The target was a DUF1636 domain-containing protein from Burkholderiales. Its site was a mostly helical surface on which aromatic side chains lay among charged ones.

Target sequence: MTTEVLVCVTCRAAEASREAPRAGRLLFEAIQEKAFCDELPLTVRPIECMSGCSRSCTVAFQAPGKHSYLFGDLVADKDSIKQILDCAQLHATSGDGLLPRDKRPERLQNGLIARLPAPLS

Starting design, a 93-residue minibinder: SIIATIKMLLLVIGEMPPQRREAKKLMKKIMEAEQKGEDEKRAEEFEREAKEIMKLPGFSVKEMEKLIRRDAKEKGTPEGAKDVKELYKRLAN

Co-folded model of the target and the binder:
């Protein structure tokens, strides 16, 4: 099973016009396009509102048998997109999904909202 | 926009292994044009290239339509799925 990269598509940037595209939708599309172009073995999925708007944009990693991570304070720029996908690949190659802070790319070091253990069973 | 529709079409086409490499190449070309602000004026070029990718051996109309419906549901873009289907039908002619 590949690592799933969940991107919240309903969040807006704090100062954004209601008429502007949602920042989370832009991030999701950019991640999806980059993963496609680079043929990354990841599943990129949109996810609707998780009440994380104060920490937008948010991305989660999950896979069966692995720790799950929820990150916030991400943006839809080129460096963040690369670092999100690099970190997702680290999660995919980790047996238990643990991602020590020092091993995560810079943009994913300080914005961790939650880490959950693998489900029992 | 027509460019967004073409990109969605390429993501669907890229699910088919024979078409994946060429769909990837075209996606990169479109993204480069977007960066330069040239994407809209080159839209007809991109449509023609997508049509050629659909002509490659191994293209499956049945799988294409299945994936379009799945993406519309899972990605919350039912208007985009209609646009992709209309584009696909036009290019398949």
């Amino acid at each position: 099973m590949t690592t799933e990269v969940l991107v919240c598509v309903t969040c807006r940037a704090a100062e954004a016009s209601r008429e502007a595209p949602r920042a989370g939708r832009l991030l999701f599309e950019a991640i999806q396009e980059k993963a496609f172009c680079d043929e990354l073995p990841l599943t990129v999925r949109p996810i609707e509102c998780m009440s994380g708007c104060s920490r937008s944009c948010t991305v989660a990693f999950q896979a069966p048998g692995k720790h799950s991570y929820l990150f916030g304070d991400l943006v839809a720029d080129k460096d963040s997109i690369k670092q999100i996908l690099d970190c997702a690949q680290l999660h995919a190659t980790s047996g238990d999904g643990l991602l020590p802070r020092d091993k995560r790319p810079e943009r994913l070091q300080n914005g961790l909202i939650a880490r959950l253990p693998a489900p029992l069973s | 926009s027509i460019i967004a529709t073409i990109k969605m079409l390429l993501l669907v086409i890229g699910e088919m292994p024979p078409q994946r490499r060429e769909a990837k190449k075209l996606m990169k070309k479109i993204m480069e044009a977007e960066q330069k602000g040239e994407d809209e004026k080159r839209a007809e070029e991109f449509e023609r290239e997508a049509k050629e990718i659909m002509k490659l051996p191994g293209f499956s109309v049945k799988e294409m339509e299945k994936l379009i419906r799945r993406d519309a549901k899972e990605k919350g873009t039912p208007e985009g799925a209609k646009d992709v289907k209309e584009l696909y039908k036009r290019l398949a002619n």

On the target, the site comprised R25, F28, E29, Q32, E33, F36, C37 and K78 in helices, V44 and P46 in strand structure, and E39 in a loop. Binding was never measured, and all structures and outcomes here are computed predictions. Each step made one change to the reference, meaning the best design up to that point, and only improvements were carried forward.

## Step 1: L10Y

L10, in the binder's first helix, only grazed target F36. The L10Y variant showed a large loss of predicted affinity. It could not be placed on the target with confidence, and one possible reason is that the aromatic ring needed more room than leucine.

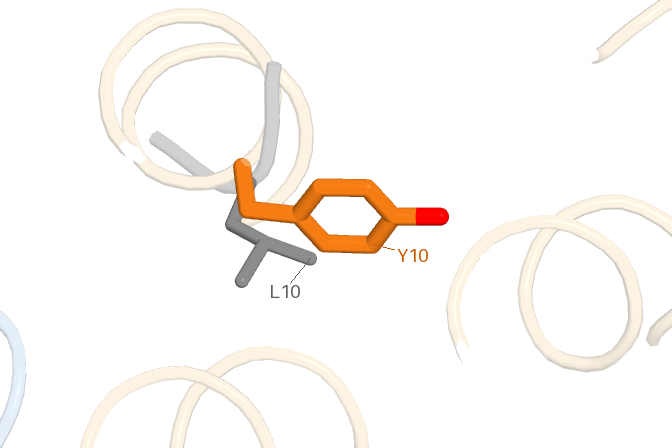
L10Y is overlaid on the earlier design's pose, with the old side chain gray and the new one orange; target residues, blue in close-ups, are too distant to appear. Throughout, dashed lines are the polar contacts of just the one model drawn; the description keeps to bonds found in a majority of the models.

## Step 2: K75L

K75, in binder helix 4, lay against target F28 and P46, and its backbone hydrogen-bonded to R25. Predicted affinity after K75L stood about level with that of the reference. Leucine lost the packing but kept the backbone bond, suggesting that the lysine side chain contributed little.

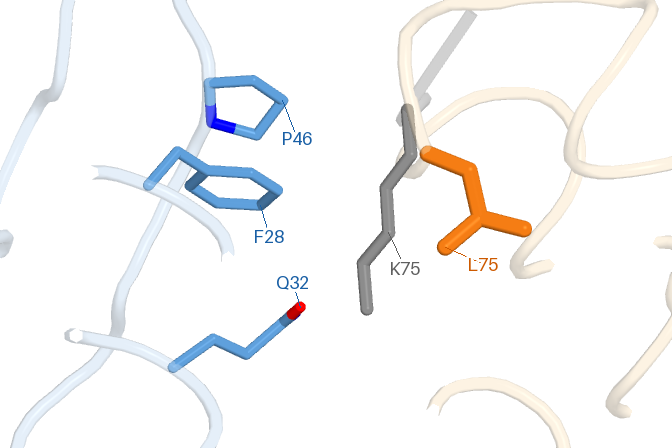
K75L is shown with target F28, Q32 and P46.

## Step 3: L11Q

L11, in binder helix 1, rested on target Q32 and F36. L11Q left the design an equally good binder in the prediction. Glutamine reached both residues too, so this contact apparently did not require a purely hydrophobic side chain.

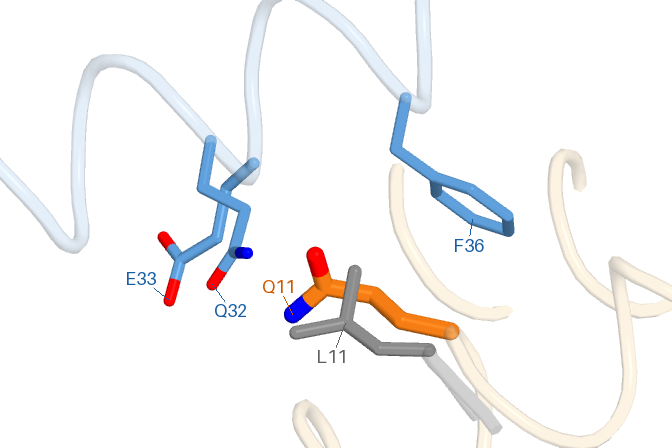
L11Q is shown with target Q32, E33 and F36.

## Step 4: K24W

K24, in binder helix 2, touched target F36 and E39 and formed a salt bridge with the latter. The K24W variant suffered a large loss of predicted affinity. No reliable pose emerged, perhaps because the rigid indole could not fit where a flexible chain had lain.

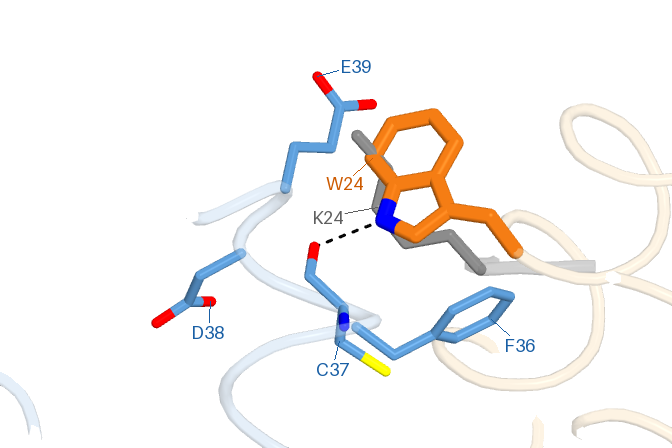
K24W is shown with target F36, C37, D38 and E39.

## Step 5: K24R

The same lysine, beside target F36 and paired with E39, was next changed to arginine. Predicted affinity after K24R stood above that of the reference, and the change was kept. Arginine preserved the packing and salt bridge and added a hydrogen bond to the backbone of F36. A snugger fit may explain the gain, although the bond's own share was unclear.

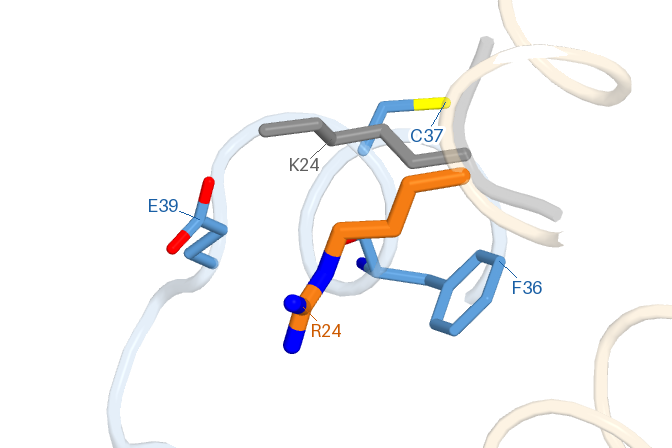
K24R is shown with target F36, C37 and E39.

## Step 6: R20F

R20, in binder helix 2, made only glancing contact with target F36. R20F left the design a weaker binder, as modelled. Phenylalanine lay against both F36 and E39, so added contact did not help. Replacing a positive charge with a nonpolar ring near acidic E39 may have been the cost.

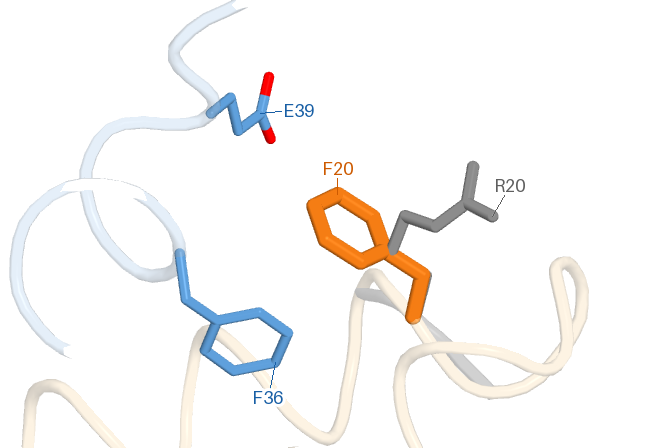
R20F is shown with target F36 and E39.

## Step 7: L10K

Binder L10, at the fringe of target F36, became lysine. The variant showed a large drop in predicted affinity and had no dependable pose. Since tyrosine had fared similarly, leucine probably served a packing role that neither a charge nor a bulky polar ring could fill.

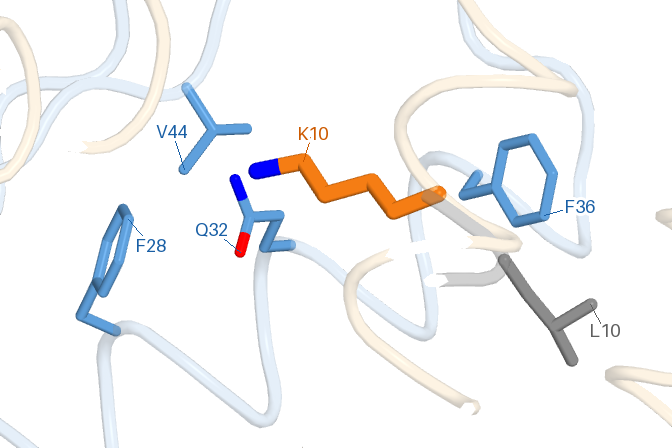
L10K is overlaid on the earlier design's pose, with target F28, Q32, F36 and V44.

## Step 8: R24F

Binder R24 lay against target F36 and E39, bonding to the backbone of one and the carboxylate of the other. Predicted affinity after R24F stood far below that of the reference. As with tryptophan, the complex could not be modelled confidently, which pointed to a poor fit for aromatic rings here.

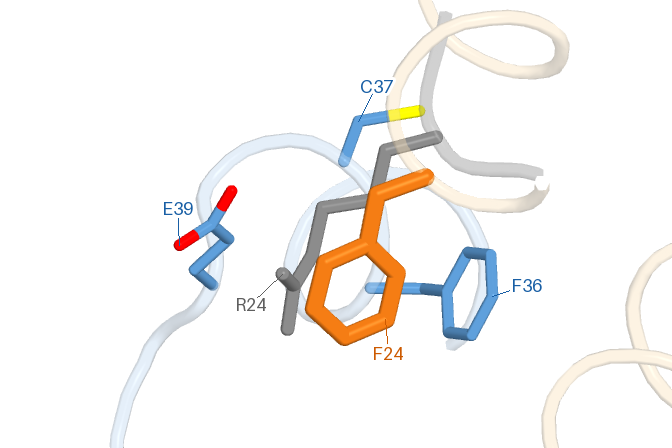
R24F is shown with target F36, C37 and E39.

## Step 9: A23G

A23, in binder helix 2, sat against target F36. A23G left the design a weaker binder in the prediction. Glycine scarcely reached F36, and binder M31 lost contact with target E33, while binder K75 gained contact with target F28. Removing the methyl group probably cost both packing and helix stability.

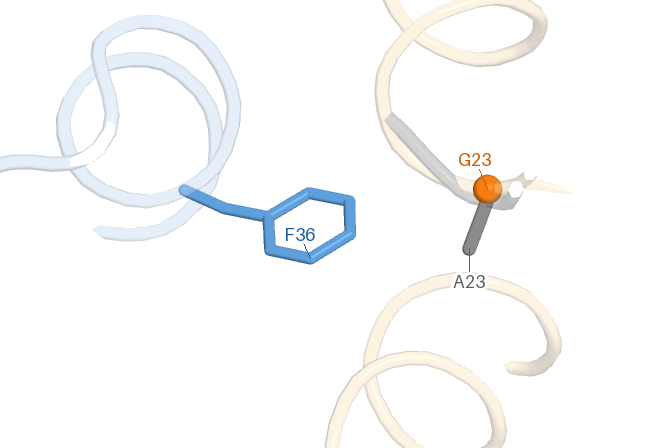
A23G is shown with target F36.

## Step 10: A4R

A4, in binder helix 1, had no consistent contact with the target. The A4R variant brought a gain in predicted affinity and became the reference. Arginine formed a salt bridge with target E29, its length and charge apparently engaging a residue beyond alanine's reach.

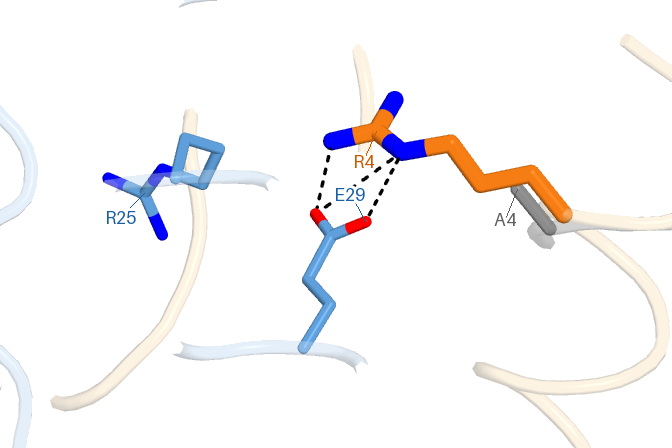
A4R is shown with target R25 and E29.

## Step 11: M27W

M27, in binder helix 2, nestled among target E33, F36 and C37. Predicted affinity after M27W fell far below that of the reference. No trustworthy pose remained. Tryptophan was probably too large and rigid for a space to which methionine could adapt.

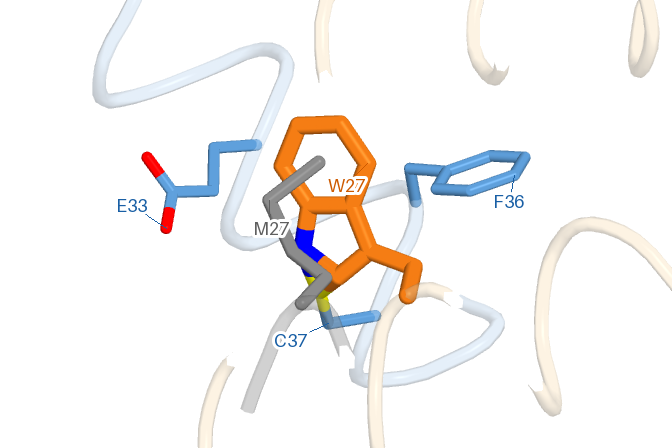
M27W is shown with target E33, F36 and C37.

## Step 12: A23M

Binder A23, whose methyl group met target F36, was lengthened to methionine. The change left a binder predicted to be weaker. Despite its size, methionine only brushed F36, while binder K75 gained a hydrogen bond to target Q32. The long chain may have been unable to settle into alanine's place.

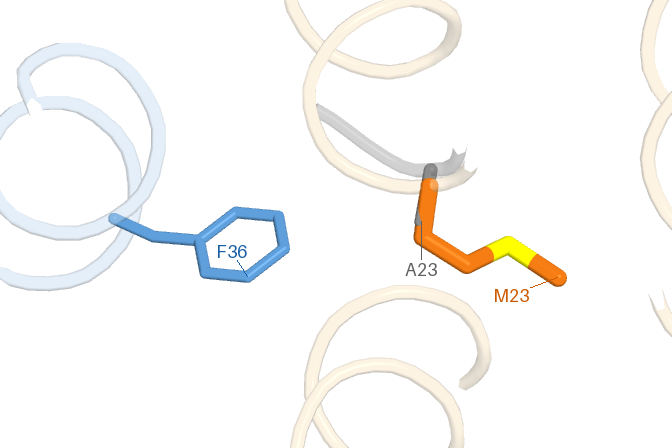
A23M is shown with target F36.

## Step 13: G76M

G76, in a binder loop, lightly touched target R25. The G76M variant gave a gain in predicted affinity and was carried forward. Methionine touched R25 just as lightly, so the contacts did not explain the improvement.

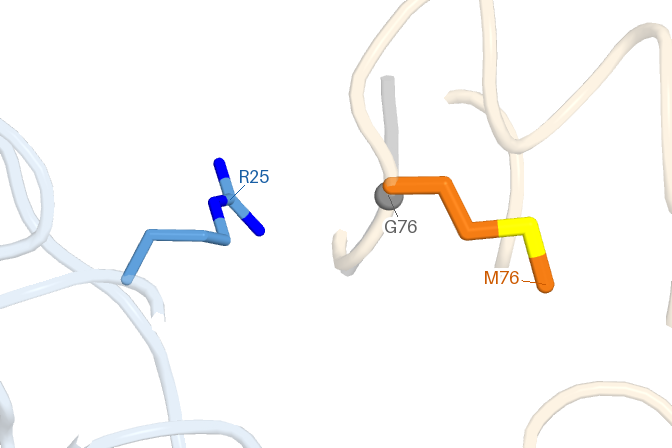
G76M is shown with target R25.

## Step 14: A23I

Binder A23, still resting on target F36, was changed to isoleucine. Predicted affinity stood roughly level with that of the reference, and alanine stayed. Isoleucine held the F36 contact and binder R20 gained one. However, binder R24 lost its bond to the F36 backbone, and binder M27 lost its packing against E33 and F36. These shifts may have offset each other.

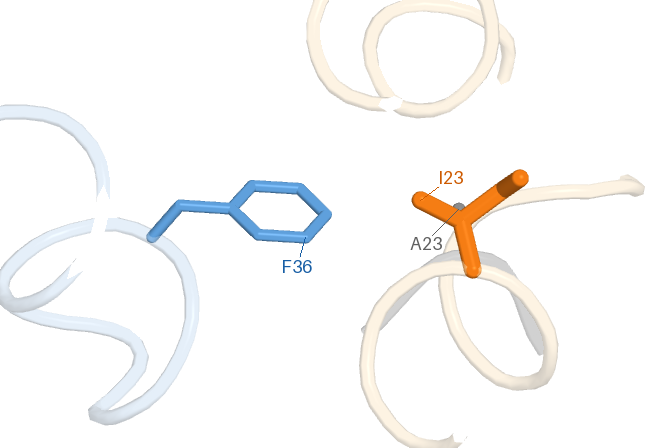
A23I is shown with target F36.

## Step 15: R4I

Binder R4 formed a salt bridge with target E29. R4I left the design a weaker binder, as computed. Isoleucine made no lasting target contact, supporting the inference that the charge pair was what made arginine useful.

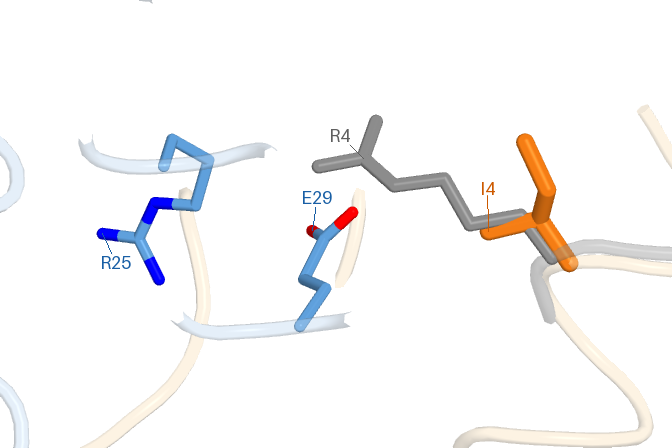
R4I is shown with target R25 and E29.

## Step 16: R4Y

Binder R4, the partner of target E29, next became tyrosine. The variant showed a large loss of predicted affinity. Tyrosine lay against E29 without a salt bridge, and contacts shifted widely. Binder A23 left target F36, binder M27 left target E33, and binder K75 lost its backbone bond to target R25. Meanwhile, binder M8 met target Q32, the backbone of binder E74 bonded to target R45, and binder E34 approached the like charge of target E33. This rearrangement may explain why tyrosine cost more than isoleucine.

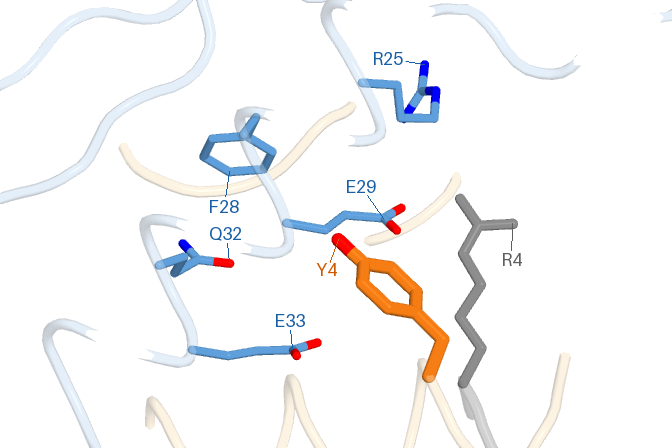
R4Y is shown with target R25, F28, E29, Q32 and E33.

## Step 17: R24V

Binder R24 by now touched target F36, C37 and E39, with its hydrogen bond and salt bridge intact. Predicted affinity after R24V stood about level with that of the reference, which kept arginine. Valine retained the packing without either polar interaction. A compact hydrophobic fit could apparently substitute for them, making shape the likelier constraint here.

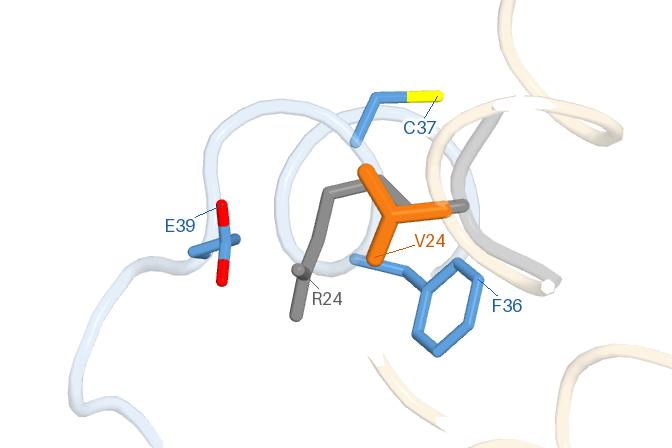
R24V is shown with target F36, C37 and E39.

## Step 18: K75L

K75L was tried again in the updated reference, where binder K75 touched target F28 and bonded through its backbone to R25. The change left an about equally good binder in the prediction and was not adopted. Leucine traded F28 for target P46 and kept the backbone bond, again suggesting that the side chain mattered little.

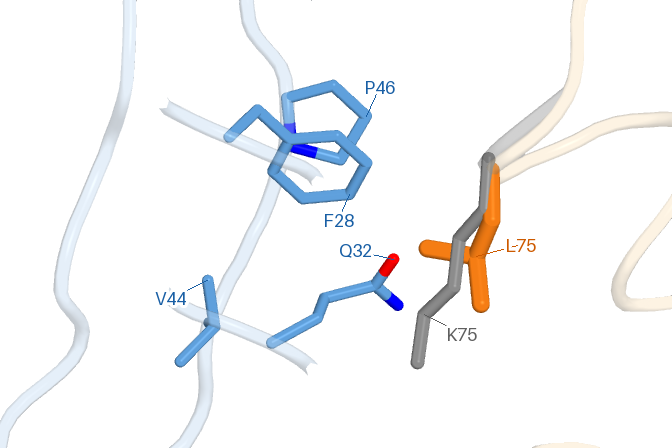
K75L is shown with target F28, Q32, V44 and P46.

## The final design

The best design carried A4R, K24R and G76M. Its predicted binding was far better than that of the start, and its interface was modelled with confidence.

Final sequence: SIIRTIKMLLLVIGEMPPQRREARKLMKKIMEAEQKGEDEKRAEEFEREAKEIMKLPGFSVKEMEKLIRRDAKEKMTPEGAKDVKELYKRLAN

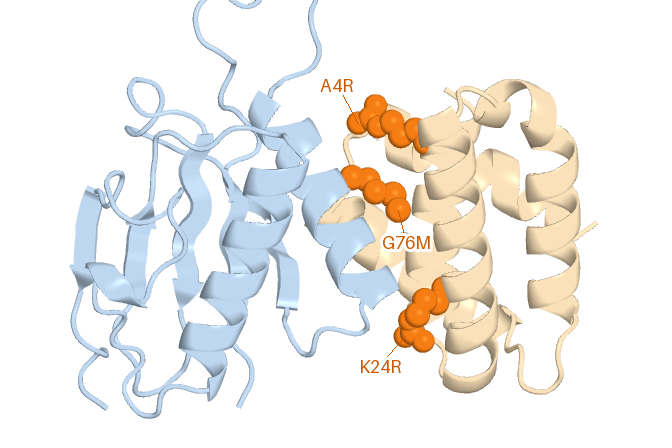
The whole final complex is shown with the target pale blue, the binder pale orange and the side chains that differ from the start as orange spheres.

## What the target wants from a binder

The predictions favored a close fit around target F36 and C37, with positive charges facing the nearby glutamates. Binder L11, A23, R24 and M27 surrounded F36, and R24, M27 and K28 covered C37. Binder R4, K7 and R24 paired with target E29, E33 and E39, respectively, although K7, like K28, was never varied.

Among binder positions, 4 did best with a long, positive side chain. Position 24 accepted arginine or compact valine, and position 23 suited alanine or isoleucine, both of which stayed against target F36. Leucine at 10 and flexible methionine at 27 appeared worth preserving, and methionine was favored over glycine at 76 for no evident reason. There was more freedom at 11, which tolerated glutamine, and at 75, whose backbone bonded to target R25 with either lysine or leucine.

The predictions disfavored aromatic side chains wherever they were tried, at 4, 10, 20, 24 and 27. They also argued against lysine at 10, isoleucine at 4, and glycine or methionine at 23.